A glutamate on a helix, flanked in the starting model by arginines from an antibody, is the most distinctive residue of this site. It belongs to a putative archaeal flagellar protein D/E from Halolamina pelagica, and the sequence used may be just one domain of that protein. All structures and binding effects described here are model predictions, not experimental findings.

Target sequence: MLLETIPDGYAGEVLVMEWLATLMERSGPAGAFRAVDYYENVGWISPTVEQRLVDVIGGPALDVFVDPTQPREPTAEEHAVSHEYLRVMARMNEI

Starting antibody Fv: VH: EVQLQQSGAELVKPGASVKLSCTASGFSIIDYVMHWVKQRPEQGLEWIGRINPDVGNARYDPKFQGKATITADTSSNSAYLQVSSLTSEDTAVYYCAREDPDLYAMDYWGQGTSVTVSS VL: DIQMTQTTSSLSASLGDRVTISCRASQDIYGFSNWYQQKPDGTVKLLIYYASNLASGVPSRFSGSGSGTDYSLTISNLEQEDVATYFCQQSLISARTFGGGTKLEIK

Folding the sequences together gives this model.
């Protein structure tokens, strides 16, 4: 398990919003939901983190324009970017 | 041809455990998520849990946590469900299904295994 | 967890009819809804994935729709082989929970 919980506090919230905005811009909302499900499936995130990320993607706080006619699966490069965000947050939890 | 062949019917006593098998042909389970689903007589489908055979990461519905154990063996291309401490509530048909990673849906199902718990 | 509710447990309809089966999620599932058909012999098949996409080999008289919390399966021009129980499922989160099912009979 790479990330069991989202870091408490404002810095963790900002990092999550930055990461998910980037993911949604490239893969759309549908792609972001699929990526989060995949990350839980492969053990990168806990079920608690999965539910929290799903709520952020669907919530009003993350208003990212995407082309609704061009949703796509995240690429291997995008998954590598996601993994780096998760590693950073895991280190924040160790402080 | 994609197929999921499940092990045969089981008649077991309360308090015992049972281990059911699901063997895939026409695809490798390492590339898919494998699910187990319970259906009691005259009841609906109930998701038990799933395993990613590549990682070995299993997840369960809270109702089955500690009751069910899902494992996979990629060398035999098989998934397994163990149900412990059997009661009459465990009398059911148990299905395995694969989830297509692009569809996020269970596109192929096994034929089901009937388990009867009888004293 | 996300609960899926099918309030209609059984339906009776005539050959050639158009029927609609409803499903409601306990939260927004953003189109991540699937539909399955279980024949009387126990055989289960995928019909619809991601709310409205027809699975391979499924007749075009089956269709899915919905958004938010409300999803539906429509069967047009009912045939005898459509006698089955129909289940919705959410696929938003890894716990792939099912609705309670709707049994379809032909009178």
């Amino acid at each position: 398990m790479l990330l069991e919980t989202i870091p408490d506090g404002y810095a963790g919230e900002v990092l999550v919003m930055e990461w998910l905005a980037t993911l949604m811009e490239r893969s759309g909302p549908a792609g972001a939901f699929r990526a989060v499900d995949y990350y839980e499936n492969v053990g990168w995130i806990s079920p608690t983190v999965e539910q929290r990320l799903v709520d952020v993607i669907g919530g009003p706080a993350l208003d990212v324009f995407v082309d609704p006619t061009q949703p796509r699966e995240p690429t291997a490069e995008e998954h590598a970017v996601s993994h780096e965000y998760l590693r950073v947050m895991a280190r924040m939890n160790e402080i | 041809e994609v197929q999921l062949q499940q092990s045969g019917a089981e008649l077991v006593k309360p308090g015992a455990s049972v281990k059911l098998s699901c063997t895939a042909s026409g695809f490798s389970i390492i590339d898919y998520v494998m699910h187990w689903v319970k259906q009691r007589p005259e009841q609906g489908l109930e998701w038990i849990g799933r395993i990613n055979p590549d990682v070995g990461n299993a997840r369960y519905d809270p109702k089955f946590q500690g009751k069910a154990t899902i494992t996979a063996d990629t060398s035999s291309n098989s998934a397994y469900l163990q149900v412990s401490s059997l009661t009459s509530e465990d009398t059911a048909v148990y299905y395995c299904a694969r989830e297509d990673p692009d569809l996020y849906a269970m596109d192929y199902w096994g034929q089901g295994t009937s388990v009867t718990v009888s004293s | 967890d996300i609960q899926m509710t099918q309030t209609t447990s059984s339906l009776s309809a005539s050959l050639g009819d158009r029927v609609t089966i409803s499903c409601r999620a306990s939260q927004d599932i953003y189109g991540f809804s699937n539909w399955y058909q279980q024949k009387p012999d126990g055989t289960v098949k995928l019909l619809i994935y991601y709310a409205s996409n027809l699975a391979s080999g499924v007749p075009s008289r089956f269709s899915g729709s919905g958004s938010g919390t409300d999803y539906s399966l429509t069967i047009s021009n009912l045939e005898q082989e459509d006698v089955a129980t129909y289940f919705c499922q959410q696929s938003l989160i890894s716990a792939r929970t099912f609705g309670g099912g709707t049994k379809l009979e032909i009178k």

Binder residues carry H: for the heavy chain or L: for the light, numbered sequentially along each chain, while target residues have no prefix. Each mutant is made from, and compared with, the best design so far, called the incumbent.

The glutamate is Glu40, and it forms salt bridges with H:Arg50 and H:Arg59. The latter also pairs with Glu50, and L:Arg96 pairs with Asp37. Beside this acidic stretch, L:Tyr30, L:Phe32 and L:Leu92 gather around Phe33, while CDR-H3 meets Arg34.

Together, H:Asp102→Gly, H:Tyr104→His and L:Leu92→Thr produce much looser predicted binding than the starting design. The mutant gives up an aspartate lying close to the like-charged Glu73, but also a tyrosine that rests on Arg34 and Asp37 and a leucine that covers Phe33 and Val54. Lost packing may outweigh any electrostatic relief, though no reliable pose emerges and the effects cannot be separated.

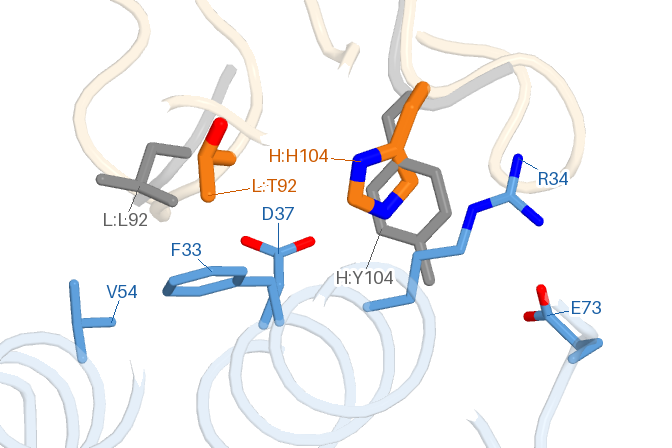
H:Tyr104→His and L:Leu92→Thr with Phe33, Arg34, Asp37, Val54 and Glu73, showing old side chains in gray, new ones in orange and target residues in blue. Here and below, any dashes link polar atoms that lie close in one sampled model; the text counts only contacts that most of the models share.

With H:Asn57→Asp, H:Arg59→Tyr and L:Phe32→Val, predicted binding goes down sharply. In the incumbent, the asparagine hydrogen-bonds to the backbone of Glu40 and Asn41, the arginine bridges Glu40 and Glu50, and the phenylalanine lies against Ala30, Phe33 and Arg34. The model cannot place the mutant with confidence. A more negative CDR-H2 and a smaller hydrophobic side chain in CDR-L1 could both contribute.

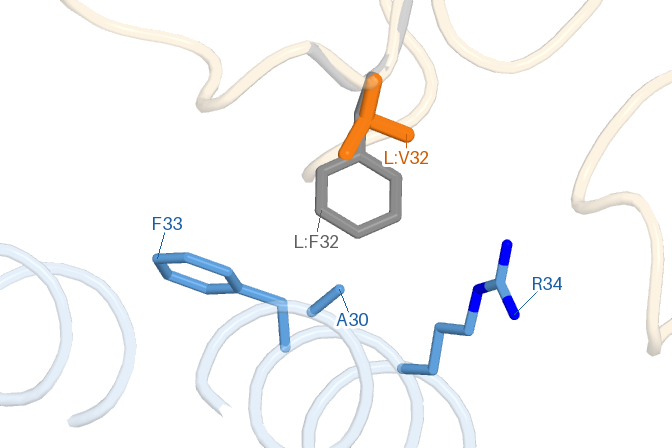
L:Phe32→Val near Ala30, Phe33 and Arg34, with the mutant overlaid on the incumbent's pose.

What L:Ser94→Ile does to modelled binding is weaken it greatly. This CDR-L3 serine hydrogen-bonds to Glu40 and, through its backbone, to Asp37 and Glu50. The isoleucine mutant has no dependable pose, probably because a branched, nonpolar side chain fits badly among carboxylates.

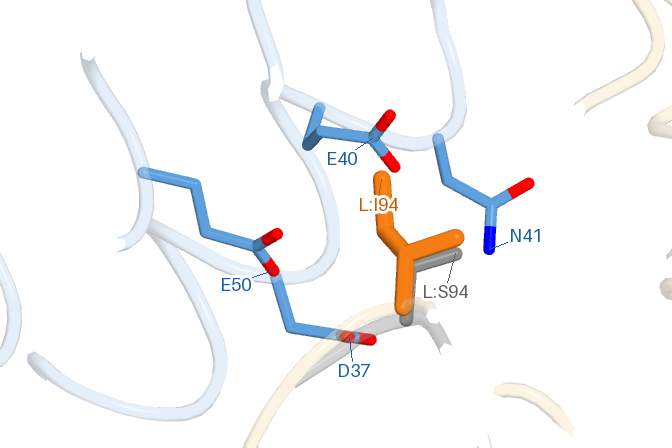
L:Ser94→Ile among Asp37, Glu40, Asn41 and Glu50, with the mutant overlaid on the incumbent's pose.

Predicted binding under H:Ser28→Asp is essentially preserved. Neither residue makes a lasting contact with the target from this CDR-H1 position, which likely explains why the added charge is tolerated. H:Arg50 stops touching Asn41, at no evident cost, and the starting design remains the incumbent.

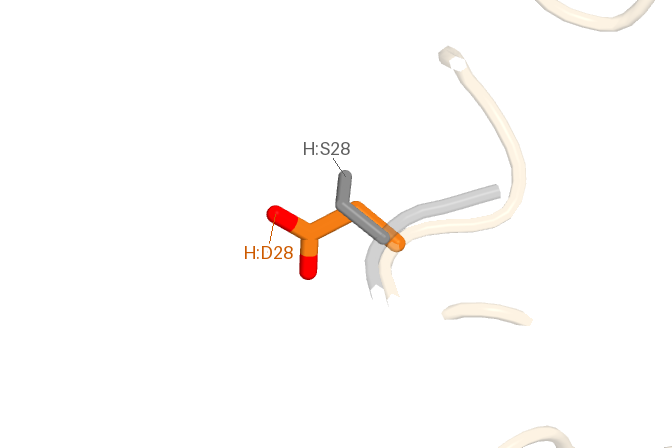
H:Ser28→Asp, with no target residue near enough to draw.

H:Ala58→Val is predicted to be an affinity-enhancing change. Neither alanine nor valine steadily touches the target, so direct contact does not explain the gain. Elsewhere, H:Asn52 acquires a hydrogen bond to Asn41 and L:Tyr50 settles against Pro68. Valine may adjust how CDR-H2 sits, although that is only an inference. This mutant becomes the incumbent.

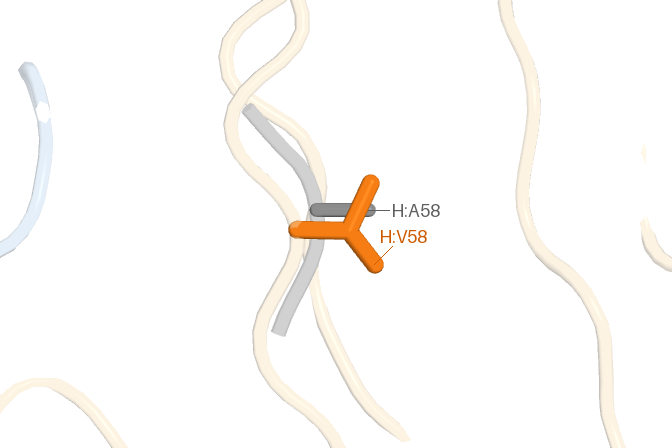
H:Ala58→Val, with no target residue within drawing distance.

H:Tyr104→Asn, when compared with the incumbent, produces tighter predicted binding. The CDR-H3 tyrosine leans on Arg34 and Asp37, whereas asparagine forms a hydrogen bond to Arg34. A compact amide seems to suit these charged neighbours better than an aromatic ring does. L:Tyr50 loses its contact with Pro68, and the substitution is carried forward.

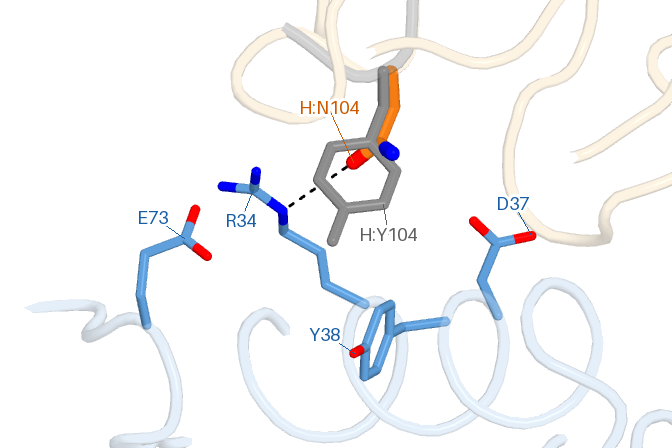
H:Tyr104→Asn with Arg34, Asp37, Tyr38 and Glu73.

For L:Ser94→Tyr, predicted binding drops steeply. The serine's hydrogen bonds to Asp37, Glu40 and Glu50 give way to a complex the model cannot settle. Tyrosine keeps a hydroxyl yet fares as poorly as isoleucine, which suggests that the shared problem is bulk.

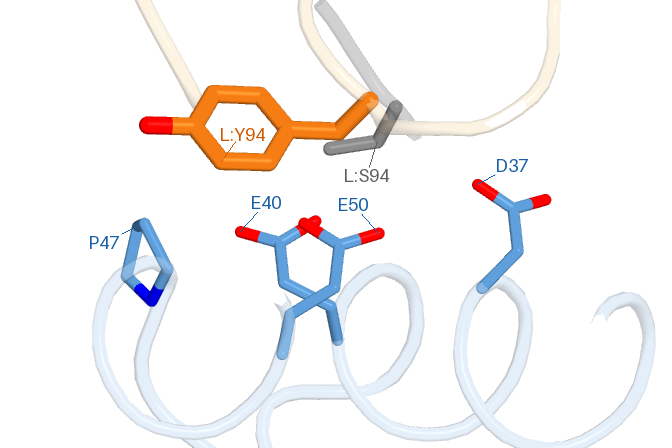
L:Ser94→Tyr near Asp37, Glu40, Pro47 and Glu50, with the mutant superimposed on the incumbent's pose.

The modelled effect of L:Gln27→Arg is to strengthen binding. The CDR-L1 glutamine only grazes Gln51 and Val54, but arginine forms a salt bridge with Asp55. Its length and positive charge appear to recruit an unused carboxylate at the edge of the site. The mutant takes over as the incumbent.

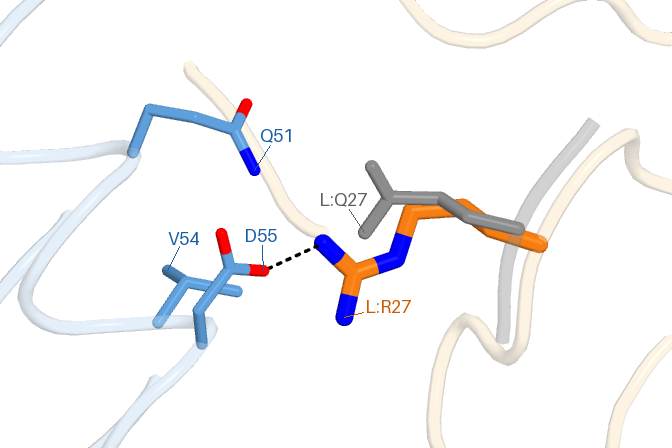
L:Gln27→Arg with Gln51, Val54 and Asp55.

Binding under L:Tyr50→Phe is predicted to be about the same. In the current incumbent, this CDR-L2 tyrosine hydrogen-bonds to the backbone of Asp67 and lies along Pro68, Thr69 and Pro71. Phenylalanine lacks the hydroxyl and rests on Arg34 instead. Either the new contact compensates or the old ones contribute little, and tyrosine stays.

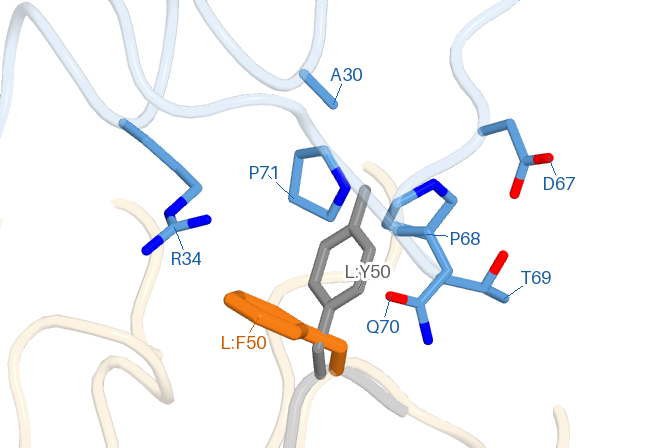
L:Tyr50→Phe with Ala30, Arg34 and the stretch from Asp67 to Pro71.

The combination of H:Asn57→Ser, L:Ser52→Arg and L:Arg96→Gly reduces predicted affinity severely. L:Ser52 merely brushes Thr69, but the other positions are well engaged. H:Asn57 binds the backbone of Glu40 and Asn41 and touches Gly43, while L:Arg96 supplies the salt bridge to Asp37. Those losses are plausible causes, though the mutant has no trustworthy pose and no single substitution can be blamed.

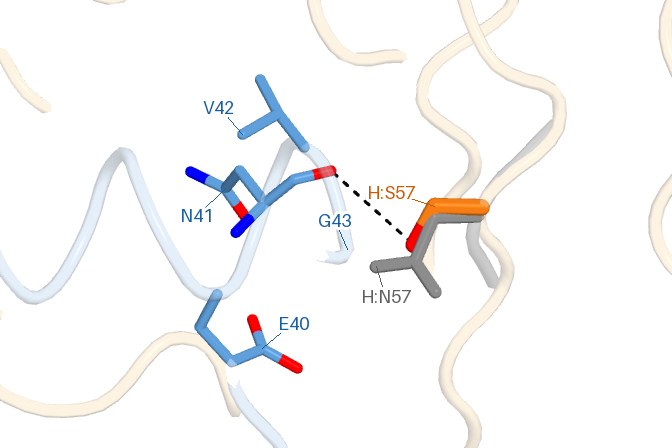
H:Asn57→Ser with Glu40, Asn41, Val42 and Gly43.

H:Arg50→Ile, H:Asp102→Asn and L:Tyr30→Thr together give far looser predicted binding than the incumbent. Isoleucine cannot replace the salt bridge to Glu40, and threonine is probably too short to cover Phe33, Gly58 and Val66 as tyrosine does. Asparagine removes a negative charge near Glu73 and could in principle keep the backbone hydrogen bond that H:Asp102 makes to Arg34. Any such benefit is hidden, since the mutant finds no convincing pose.

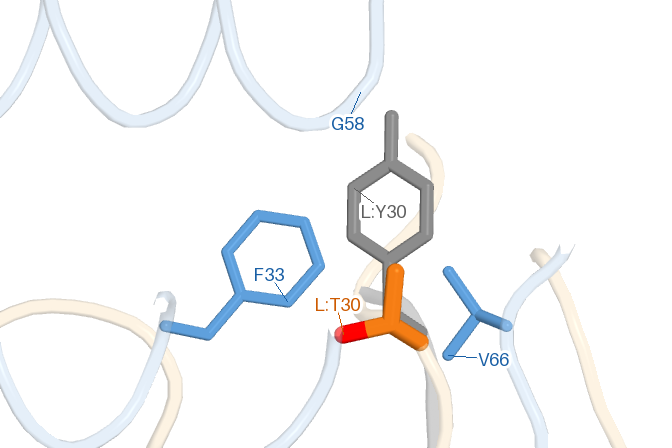
L:Tyr30→Thr near Phe33, Gly58 and Val66, with the mutant overlaid on the incumbent's pose.

With H:Asn104→Val, modelled binding goes down. Valine touches Arg34 but cannot reproduce the asparagine's side-chain hydrogen bond. The backbone hydrogen bonds from H:Asp102 to Arg34 and from L:Ser94 to Glu50 also disappear, and new packing of L:Phe32 on Pro71 and L:Tyr50 on Gln70 does not make up the difference. Since both tyrosine and valine trail asparagine, this position seems to favor a small polar group.

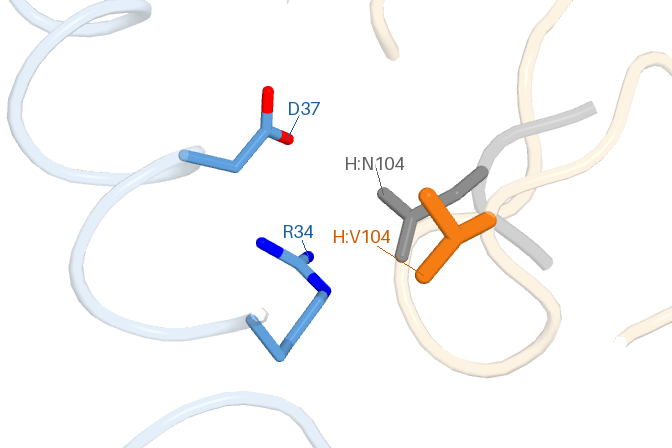
H:Asn104→Val with Arg34 and Asp37.

What L:Tyr30→Met, L:Phe32→Gly and L:Leu92→Arg are predicted to do to binding is weaken it drastically. All the original residues press on Phe33, and between them they also cover Ala30, Arg34, Val54, Gly58 and Val66. The mutant strips away the aromatic rings and brings a charge to a largely nonpolar patch. That probably explains why no secure pose is found, although the individual contributions remain unknown.

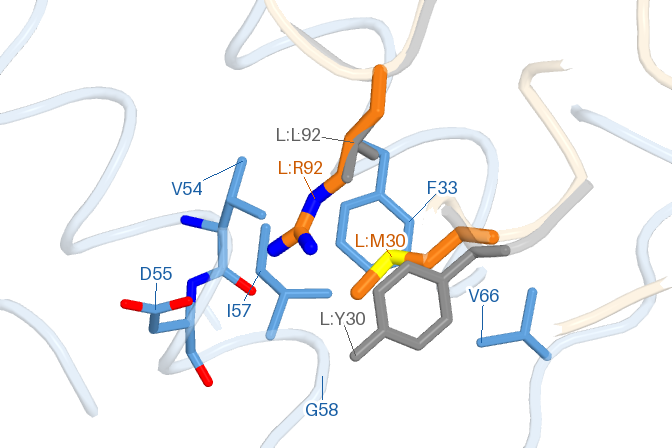
L:Leu92→Arg and L:Tyr30→Met near Phe33, Val54, Asp55, Ile57, Gly58 and Val66, with the mutant superimposed on the incumbent's pose.

Under L:Tyr50→Glu, predicted binding is roughly maintained. Glutamate abandons the tyrosine's contacts along Asp67 to Pro71 and forms a salt bridge with Arg34. Meanwhile, H:Asn104 and the backbone of H:Pro101 lose their hydrogen bonds to Arg34, and H:Asp102 no longer sits close to Glu73. The new bridge appears to compete for an arginine that is already engaged, so gains and losses may cancel. The incumbent is unchanged.

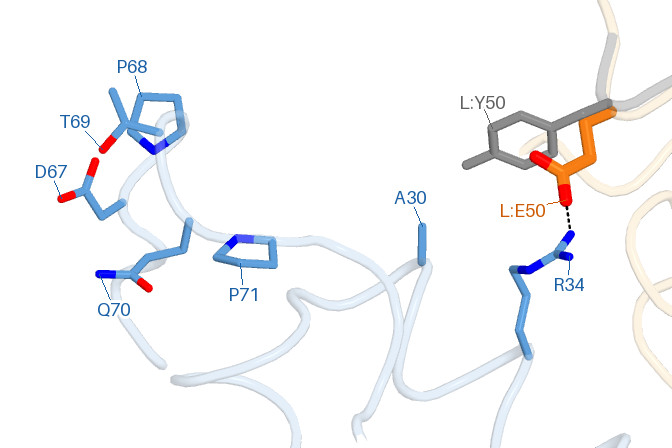
L:Tyr50→Glu with Ala30, Arg34 and the stretch from Asp67 to Pro71.

The mutant combining H:Val33→Thr, H:Val55→Thr and L:Ser94→Gly has enhanced predicted affinity. Threonine resembles valine in shape but adds a hydroxyl. H:Thr33 turns a faint contact with Asn41 into a hydrogen bond, and H:Thr55 keeps its packing on Val42 while bonding to that residue's backbone. L:Gly94 retains the backbone hydrogen bond to Glu50 but gives up the bonds to Asp37 and Glu40.

Nearby, H:Asn57 gains packing on Val42 and H:Arg59 on Glu40, while L:Tyr50 leaves Pro71. Glycine's acceptance fits the idea that L:94 has little room, but the gain can be credited only to the set. All three substitutions enter the incumbent.

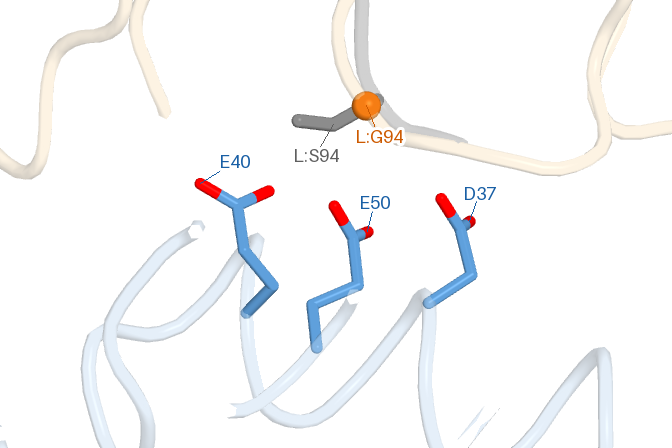
L:Ser94→Gly with Asp37, Glu40 and Glu50.

H:Asn57→Asp on its own produces much looser predicted binding than the incumbent. Asparagine hydrogen-bonds to the backbone of Glu40 and Asn41 and packs against Val42 and Gly43. Aspartate bonds to Asn41 and touches Tyr38 in a shifted pose. H:Arg50 trades Glu40 for Asp37, which H:Arg59 also engages, and H:Thr33 and H:Asn52 lose their bonds to Asn41. The likely cause is that a carboxylate cannot donate hydrogen bonds as the amide does and is repelled by the acidic surface.

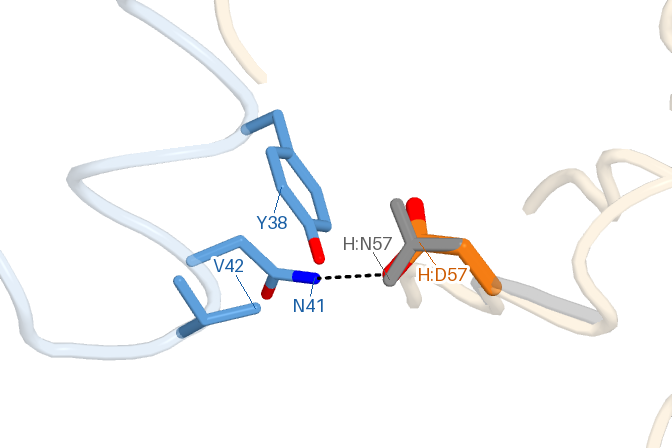
H:Asn57→Asp with Tyr38, Asn41 and Val42, showing the incumbent overlaid on the new pose.

For H:Arg50→Ser, predicted binding falls a long way. The salt bridge with Glu40 is lost, serine makes no stable contact with the target, and the antibody adopts a different pose. This single substitution suggests that the arginine helps fix the binder's orientation, consistent with the poor showing of the mutant containing H:Arg50→Ile.

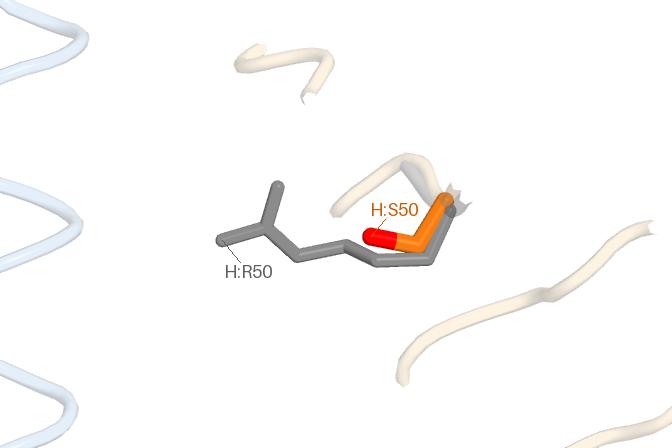
H:Arg50→Ser, with the incumbent overlaid on the new pose and no target residue near enough to draw.

The best design overall carries H:Val33→Thr, H:Val55→Thr, H:Ala58→Val, H:Tyr104→Asn, L:Gln27→Arg and L:Ser94→Gly. It is predicted to bind far better than the starting antibody, and its interface is modelled with confidence.

Final sequence: VH: EVQLQQSGAELVKPGASVKLSCTASGFSIIDYTMHWVKQRPEQGLEWIGRINPDTGNVRYDPKFQGKATITADTSSNSAYLQVSSLTSEDTAVYYCAREDPDLNAMDYWGQGTSVTVSS VL: DIQMTQTTSSLSASLGDRVTISCRASRDIYGFSNWYQQKPDGTVKLLIYYASNLASGVPSRFSGSGSGTDYSLTISNLEQEDVATYFCQQSLIGARTFGGGTKLEIK

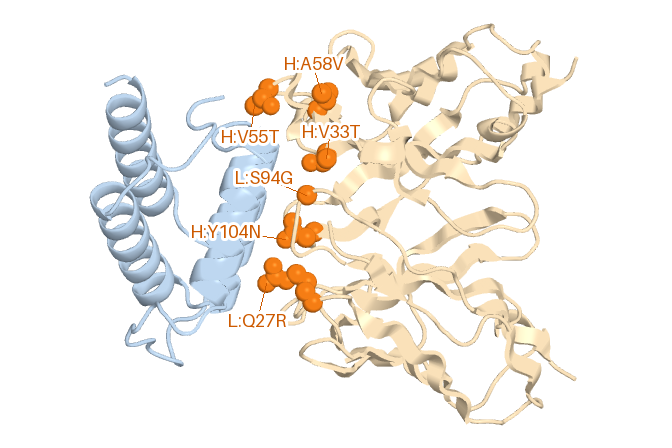
The whole final complex, with the target in pale blue, the binder in pale orange and side chains that differ from the start as orange spheres.

Against this target, the predictions favor arginines facing the acidic residues: H:Arg50 at Glu40, H:Arg59 at Glu40 and Glu50, L:Arg96 at Asp37 and L:Arg27 at Asp55. Single substitutions support H:Arg50 and L:Arg27, while the others rest on contacts and combined mutants. Around Glu40 to Gly43, the preference is for neutral hydrogen-bonding side chains, especially H:Asn57, accompanied by H:Asn52, H:Thr33 and H:Thr55. Arg34 is best met by the small amide of H:Asn104 and the CDR-H3 backbone, and Phe33 appears to need the large hydrophobic side chains of L:Tyr30, L:Phe32 and L:Leu92.

Valine is favored at H:58 despite making no steady contact, and H:28 and L:50 tolerate the changes tried without benefit. The predictions argue against bulk at L:94, a negative charge at H:57, a purely nonpolar side chain at H:104, loss of the arginine at H:50 and wholesale changes to the cluster around Phe33.